Student: The starting design is a nanobody against a bacterial DUF5615 domain-containing protein.

Target: MTCREIKLLTDENVARSVVLWLREQGLDVLDVKEMGWFGASDHAILERAYQEGRFVLTHDADFGALAIHQQQPFYGILYLRLKSLRPEHVIRVCERLLQRDMAWEPRSIWVIDETRVRVRRMK

Nanobody: QVQLQESGGGLVQAGGSLRLSCAASGNIFSVDRMGWYRQAPGKEREFVASINRFGRTNYADSVKGRFTISRDNAKNTVYLQMNSLKPEDTAVYYCAVLVFDYGSGEYKAAYWGQGTQVTVSS

Structure prediction before any mutation:
Amino acid sequence: MTCREIKLLTDENVARSVVLWLREQGLDVLDVKEMGWFGASDHAILERAYQEGRFVLTHDADFGALAIHQQQPFYGILYLRLKSLRPEHVIRVCERLLQRDMAWEPRSIWVIDETRVRVRRMK
Amino acid sequence: QVQLQESGGGLVQAGGSLRLSCAASGNIFSVDRMGWYRQAPGKEREFVASINRFGRTNYADSVKGRFTISRDNAKNTVYLQMNSLKPEDTAVYYCAVLVFDYGSGEYKAAYWGQGTQVTVSS
């Protein structure tokens, strides 16, 4: 599966302009803010994404703890560990990510910063 | 490096309240969570509460409903509001920066403050 074929769920800390930009790139993006899921727990967000076959796109490392330490079922996690959350900066990182020729597989956790992409695959 | 400055400890009567502060400085933009730990004499340091940069909180069961952690992003400061204090809350309270370790799947304390004494008299 290419990164343009994955479905995303963006949590509330991902800016609306980033969500709109991702949709402009042809991605299927469900956004927690548009769902009215204010105050939803990370557990509920990760469970919804699992039910719908979506990668959670987030700036929040807590999703990794749910998946790895608590072994909560999940479809995938894209963790953007960035020094700046300004939308234009996040978009540049996402643009480089979309240009990579990498296979996106279920049950993987992607840790992405300004210079590196690291992947942990779960069984 | 991150530097942590704690304040707000002291002596208080049982049933009273205290508010601890921890100001962070240095390279704080990569900080995942900040939290409070405490250590009573002769005991191991134990988790009290933590908050991530987006406001999501965790609490030890022993303090739920009595303690509230909060964060002021403009001041890079976290607070621990401690209400309904009991003698068993007596400890040195430490501020910590927690960093997520993908190897273990757990947060690990990477930087510690110097500690502030909280004493609750009966």

How does it sit?

Tutor: The structures and outcomes here are computed predictions, unverified by experiment. Numbering runs sequentially along each chain. The binder's CDR2 meets an acidic patch formed by target Glu12, Asp42, Asp60 and Asp62. CDR1 reaches target Asp62 and Tyr79, while CDR3 lies along the helical stretch from Ala61 to His69 and extends onto neighboring strands. Each variant is made from the template, the best design so far.

Student: Binder Asn52 hydrogen-bonds to target Asp60 and Asp62, and binder Gly105 grazes the helix. Is p.Asn52Thr with p.Gly105Val likely to strengthen binding?

Tutor: No, it probably weakens it greatly. No reliable pose emerges. Threonine may fit poorly beside the aspartates, or valine may crowd the helix; the pairing leaves this open.

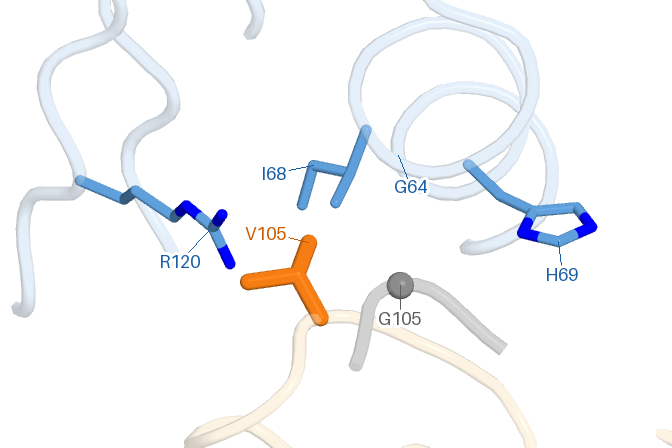
The p.Gly105Val edit overlaid on the template's pose, old residue gray and new orange, with target Gly64, Ile68, His69 and Arg120 blue. Each close-up shows one of several predicted models, with close polar atoms joined by dashes; a bond that most other predictions lack is treated as absent in the text.

Student: Binder Asp32 hydrogen-bonds to target Tyr79, Phe54 rests against target Asn13, His59, Asp60 and Leu85, and Phe100 covers the helix. Is combining p.Asp32Tyr, p.Phe54Leu and p.Phe100Ser predicted to be an improvement?

Tutor: No, a large step backward, with no trustworthy placement. Shrinking both phenylalanines plausibly sacrifices buried surface, though the bulky new tyrosine could also be responsible.

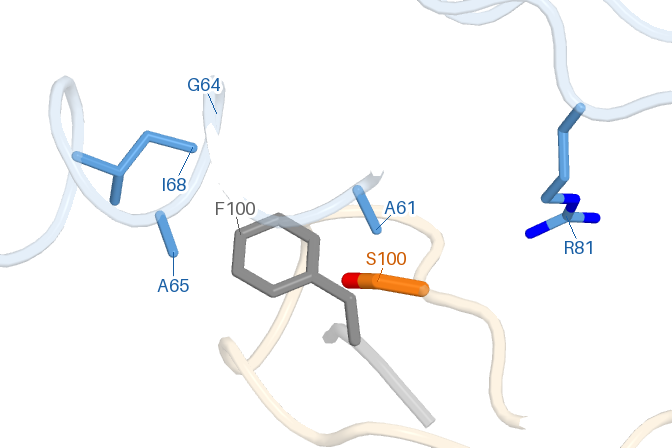
The p.Phe100Ser edit with target Ala61, Gly64, Ala65, Ile68 and Arg81.

Student: Binder Ser104 only brushes target Ile68. Does predicted binding survive p.Ser104Thr intact?

Tutor: Yes, essentially unchanged. Threonine touches Ile68 just as lightly, so its extra methyl group apparently finds little to do. The template keeps serine.

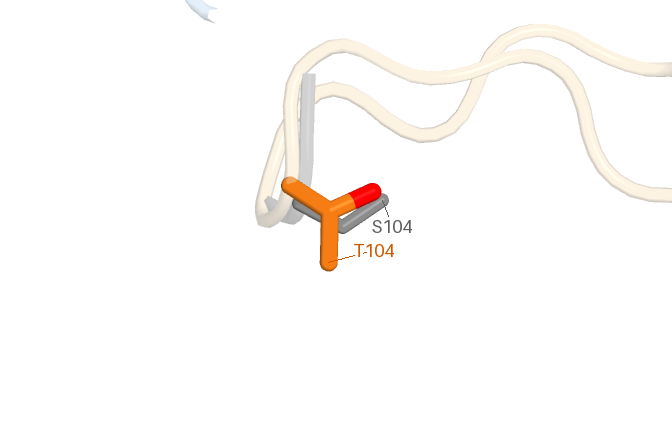
The p.Ser104Thr edit, with no target residue near enough to draw.

Student: Binder Tyr107 hydrogen-bonds to the backbone and side chain of target Asp62, and binder Phe54 lies against target His59. Would adopting p.Phe54Gly with p.Tyr107Trp improve our hit?

Tutor: No, a severe setback is predicted, and the pose becomes uncertain. Glycine removes a whole packing side chain, while tryptophan lacks tyrosine's hydroxyl. Either loss could matter.

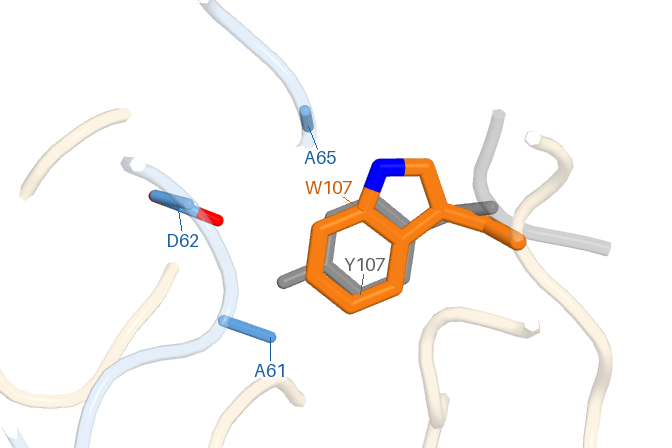
The p.Tyr107Trp edit with target Ala61, Asp62 and Ala65.

Student: Binder Glu106 leans on and hydrogen-bonds to target His69, while Asn52 engages the target's aspartates. Is p.Asn52Tyr with p.Glu106His likely to strengthen binding?

Tutor: No, it probably weakens it sharply. Without a dependable complex, I can only suggest that tyrosine is too bulky there, or that histidine partners His69 less well than an acid does.

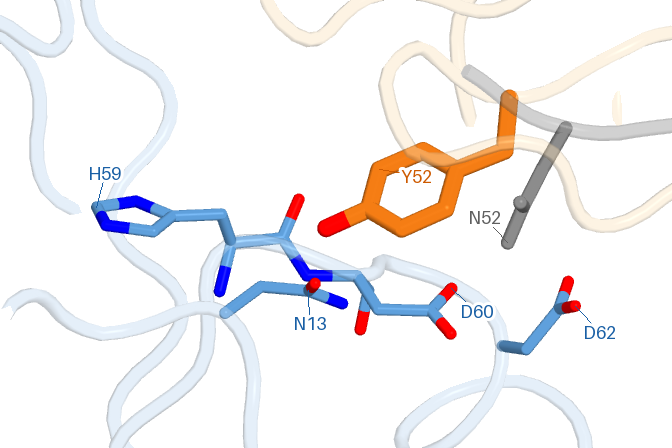
The p.Asn52Tyr edit with target Asn13, His59, Asp60 and Asp62.

Student: Binder Arg56 forms salt bridges with target Glu12 and Asp42 and hydrogen-bonds to the Ala40 backbone. Is p.Arg56Leu predicted to improve on the template?

Tutor: No, it is a big step backward, leaving no convincing pose. This lone edit suggests that the acidic patch needs a positive partner, which greasy, uncharged leucine cannot supply.

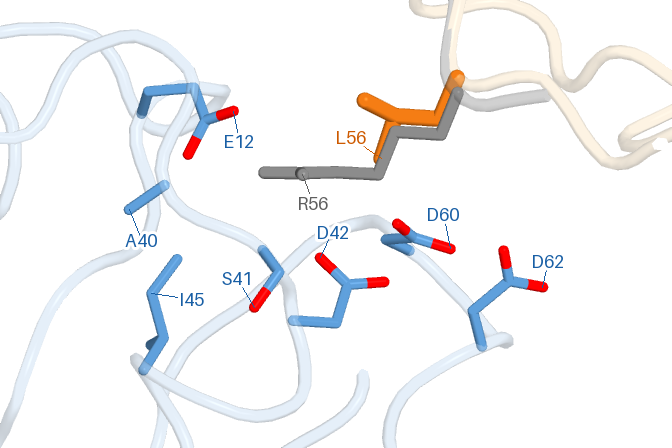
The p.Arg56Leu edit with target Glu12, Ala40, Asp42, Asp60 and Asp62.

Student: Binder Ser30 skims target Arg81. Does modelled binding survive p.Ser30Ala?

Tutor: Yes, at about the same level. Alanine settles against Arg81, and binder Asp32 gains contact with target Ala61. These additions seem too modest to matter, so serine stays.

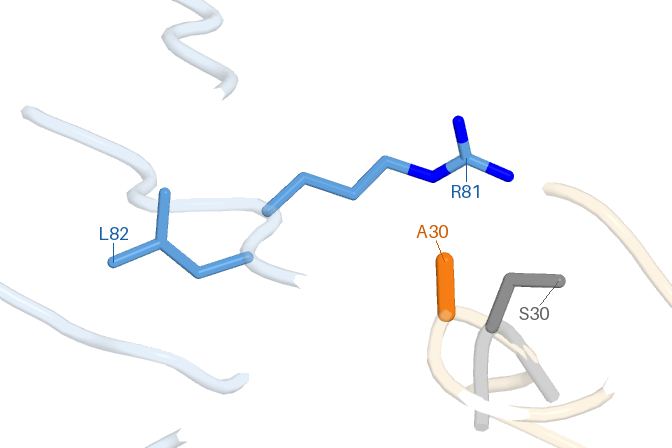
The p.Ser30Ala edit with target Arg81 and Leu82.

Student: Binder Gly105 lightly touches target Ala65, Ile68 and His69. Would switching to p.Gly105Tyr improve our hit?

Tutor: No, the prediction is a major setback, with no settled placement. There may be little room beside the helix, or the loop may need glycine's backbone flexibility. Both would also fit the earlier valine variant.

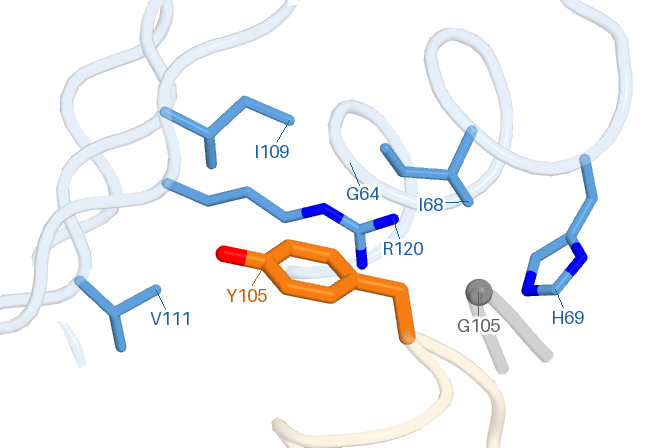
The p.Gly105Tyr edit with target Gly64, Ile68, His69 and Arg120.

Student: Back at binder Ser30, on the fringe of target Arg81, is p.Ser30Val likely to strengthen binding?

Tutor: No, it is probably neutral, and the template stands. Valine makes only glancing contact with Arg81. This position seems to accept several smallish residues without rewarding added hydrophobicity.

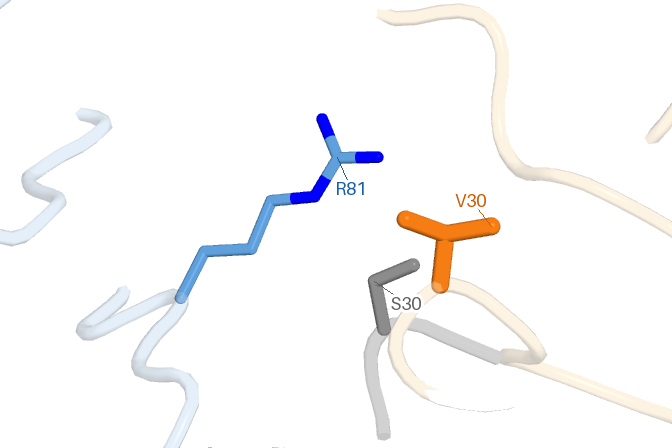
The p.Ser30Val edit with target Arg81.

Student: Binder Phe54 nestles against target Asn13, His59, Asp60 and Leu85, and Arg56 pairs with the target's acids. Is p.Phe54Tyr with p.Arg56Tyr a predicted improvement?

Tutor: No, it falls far behind and cannot be placed reliably. As with leucine, losing the charge at 56 could explain it, so we cannot judge the added hydroxyl at 54.

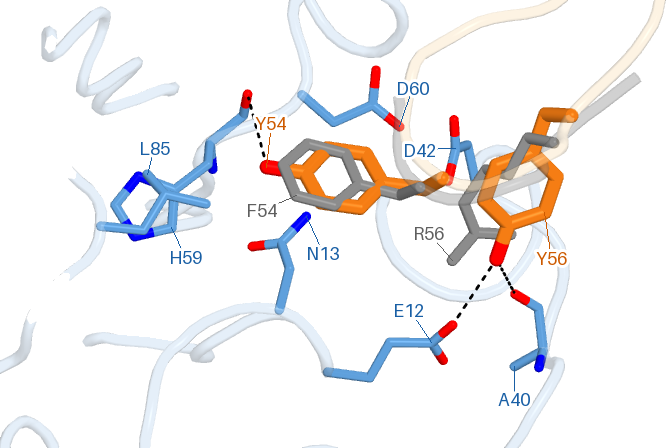
The p.Phe54Tyr and p.Arg56Tyr edits with target Glu12, Asn13, Asp42, His59, Asp60 and Leu85.

Student: Binder Tyr102 contacts target Ile68, Tyr79, Ile109 and Val111, and the backbones of Tyr102 and Gly103 hydrogen-bond to target Arg120. Does predicted binding survive p.Tyr102Phe with p.Gly103Glu?

Tutor: Yes, and it improves, so both enter the template. The backbone bonds persist. Phe102 trades target Tyr79 for packing against Val119 and Arg120, binder Tyr107 gains target Ala61, and binder Phe100 loses target Ile68. Phenylalanine may better suit this hydrophobic surface, and glutamate may complement Arg120's charge, although no salt bridge appears. Neither edit can take sole credit.

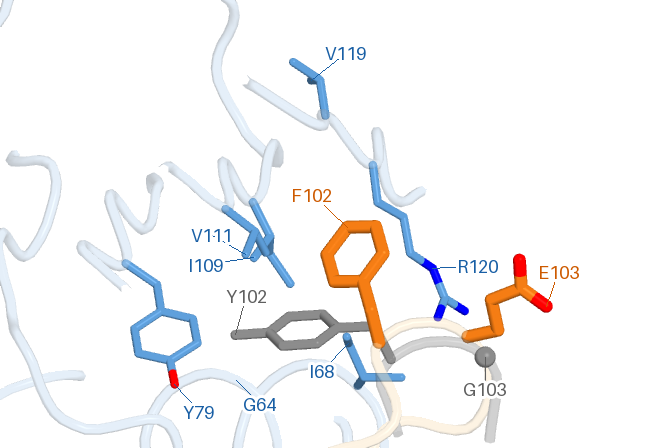
The p.Tyr102Phe and p.Gly103Glu edits with target Ile68, Tyr79, Ile109, Val111, Val119 and Arg120.

Student: Binder Phe100 now covers target Ala61, Gly64 and Ala65, with Gly105 still grazing the helix. Would taking p.Phe100Asp with p.Gly105Tyr improve our hit?

Tutor: No, expect a heavy setback, with no credible pose. Tyrosine at 105 is already damaging alone. Putting a charge against the nonpolar helix face may add to the cost.

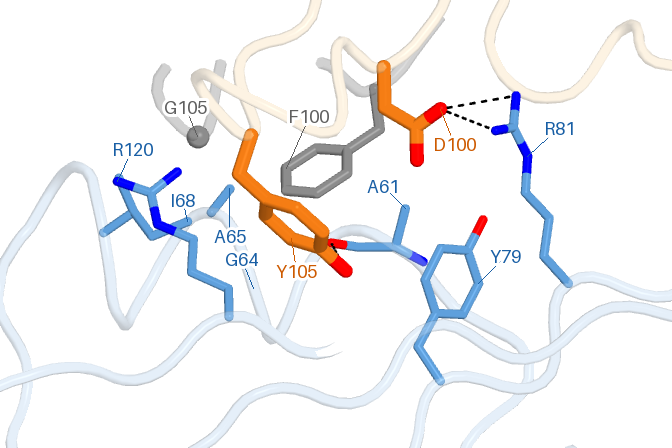
The p.Phe100Asp and p.Gly105Tyr edits with target Ala61, Gly64, Ala65 and Ile68.

Student: Binder Asn58 has no consistent contact with the target. Is p.Asn58Lys likely to strengthen binding?

Tutor: No, it is probably neutral and is not kept. Lysine finds no lasting partner either, suggesting that positive charge in CDR2 helps only where it reaches the acids.

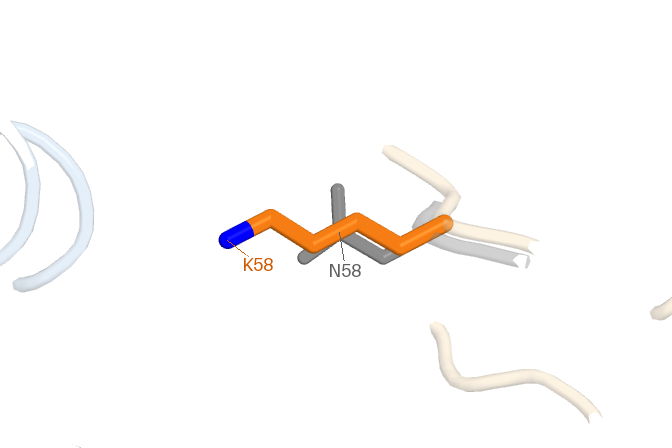
The p.Asn58Lys edit, with no target residue within drawing range.

Student: Binder Arg56 now bridges to target Glu12, Asp42 and Asp60, Val99 brushes target Arg81, and Phe100 covers the helix. Are p.Arg56Lys, p.Val99Ser and p.Phe100Leu together predicted to beat the template?

Tutor: Yes, an improvement, and all three carry forward. Lysine preserves the salt bridges, leucine preserves the helix contacts, and serine has no stable partner here. Binder Phe102 regains target Tyr79 while giving up packing against Val119 and Arg120, and binder Tyr107 loses target Ala61. Retaining charge at 56 and hydrophobicity at 100 probably makes the edits tolerable, but the contacts don't clearly explain the gain.

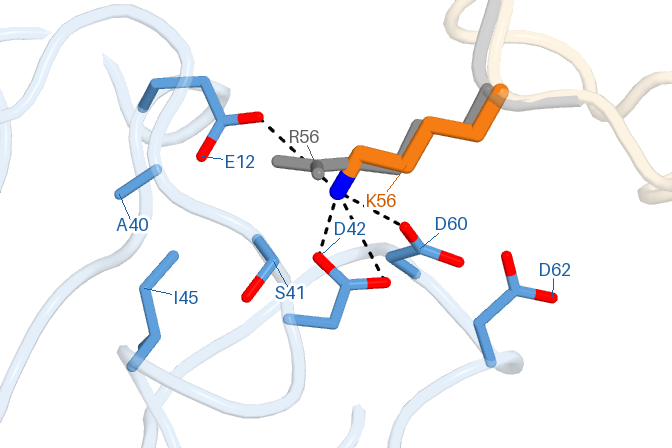
The p.Arg56Lys edit with target Glu12, Asp42, Asp60 and Asp62.

Student: Binder Val31 makes no sustained target contact. Does predicted binding survive p.Val31Gly intact?

Tutor: Yes, and it improves, giving a new template. Gly31 forms a backbone-to-backbone hydrogen bond with target His59. Binder Asn27 now meets target Lys83, and binder Phe29 meets target Arg81 and Leu82. Removing the branched side chain probably lets CDR1 settle closer. That apparently outweighs binder Asn52 losing its bonds to target Asp60 and Asp62, and binder Phe54 losing contact with Asp60.

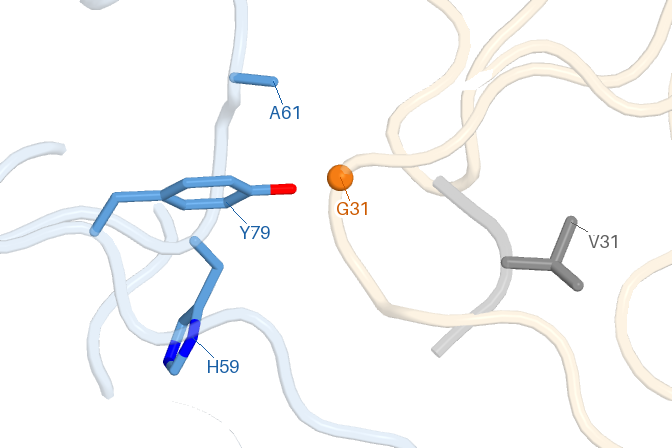
The p.Val31Gly edit, with the previous binder overlaid on the new pose, beside target His59, Ala61 and Tyr79.

Student: Binder Lys108 also lacks a regular target partner. Would swapping in p.Lys108Val improve our hit?

Tutor: No, it is predicted to be a lateral change, so lysine stays. Valine doesn't engage the target either, which probably explains the indifference.

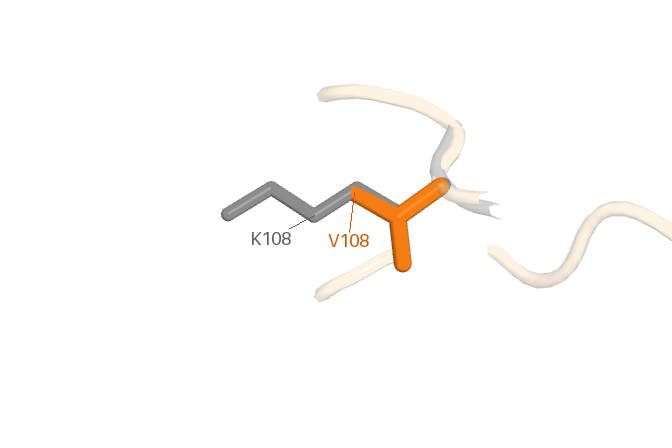
The p.Lys108Val edit, with no target residue close enough to show.

Student: Which design comes out best overall?

Tutor: The one carrying p.Val31Gly, p.Arg56Lys, p.Val99Ser, p.Phe100Leu, p.Tyr102Phe and p.Gly103Glu. It is predicted to be far better than the start, with a confidently modelled interface.

Its sequence: QVQLQESGGGLVQAGGSLRLSCAASGNIFSGDRMGWYRQAPGKEREFVASINRFGKTNYADSVKGRFTISRDNAKNTVYLQMNSLKPEDTAVYYCAVLSLDFESGEYKAAYWGQGTQVTVSS

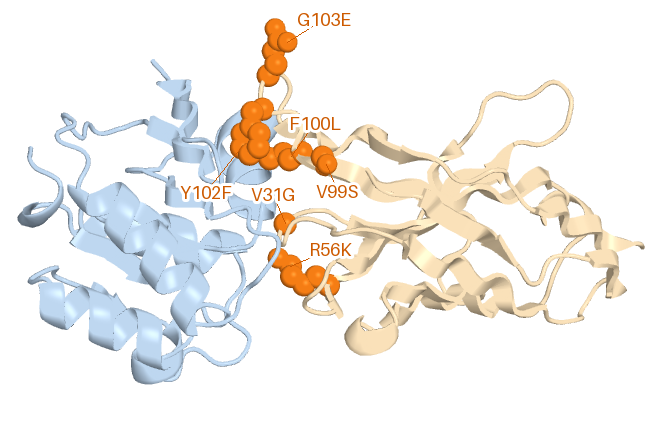
The final complex, target pale blue and binder pale orange, with side chains that differ from the start as orange spheres.

Student: So what does this target want from a binder?

Tutor: At the acidic patch, the predictions favor a positive side chain at binder position 56. In the final design, Lys56 pairs with target Asp42, Asp60 and Asp62, and binder Arg33 and Tyr107 also engage Asp62.

They favor hydrophobic side chains at binder position 100, against the target's alanine and glycine helix face, and at 102, against target Ile68, Tyr79, Ile109 and Val111, with backbone bonds holding the loop to target Arg120. Binder Phe54 covers target Asn13, His59 and Leu85. None of these three positions is edited alone, so their individual needs are less certain.

They also favor glycine at binder position 31, with CDR1 lying along target residues 80 to 83, and glycine at 105. The edits at 30, 58, 104 and 108 change little. The clearest things to avoid are an uncharged residue at 56 and bulk at 105. Combined edits also cast doubt on polar residues at 100 and on replacing Asn52, Phe54 or Tyr107.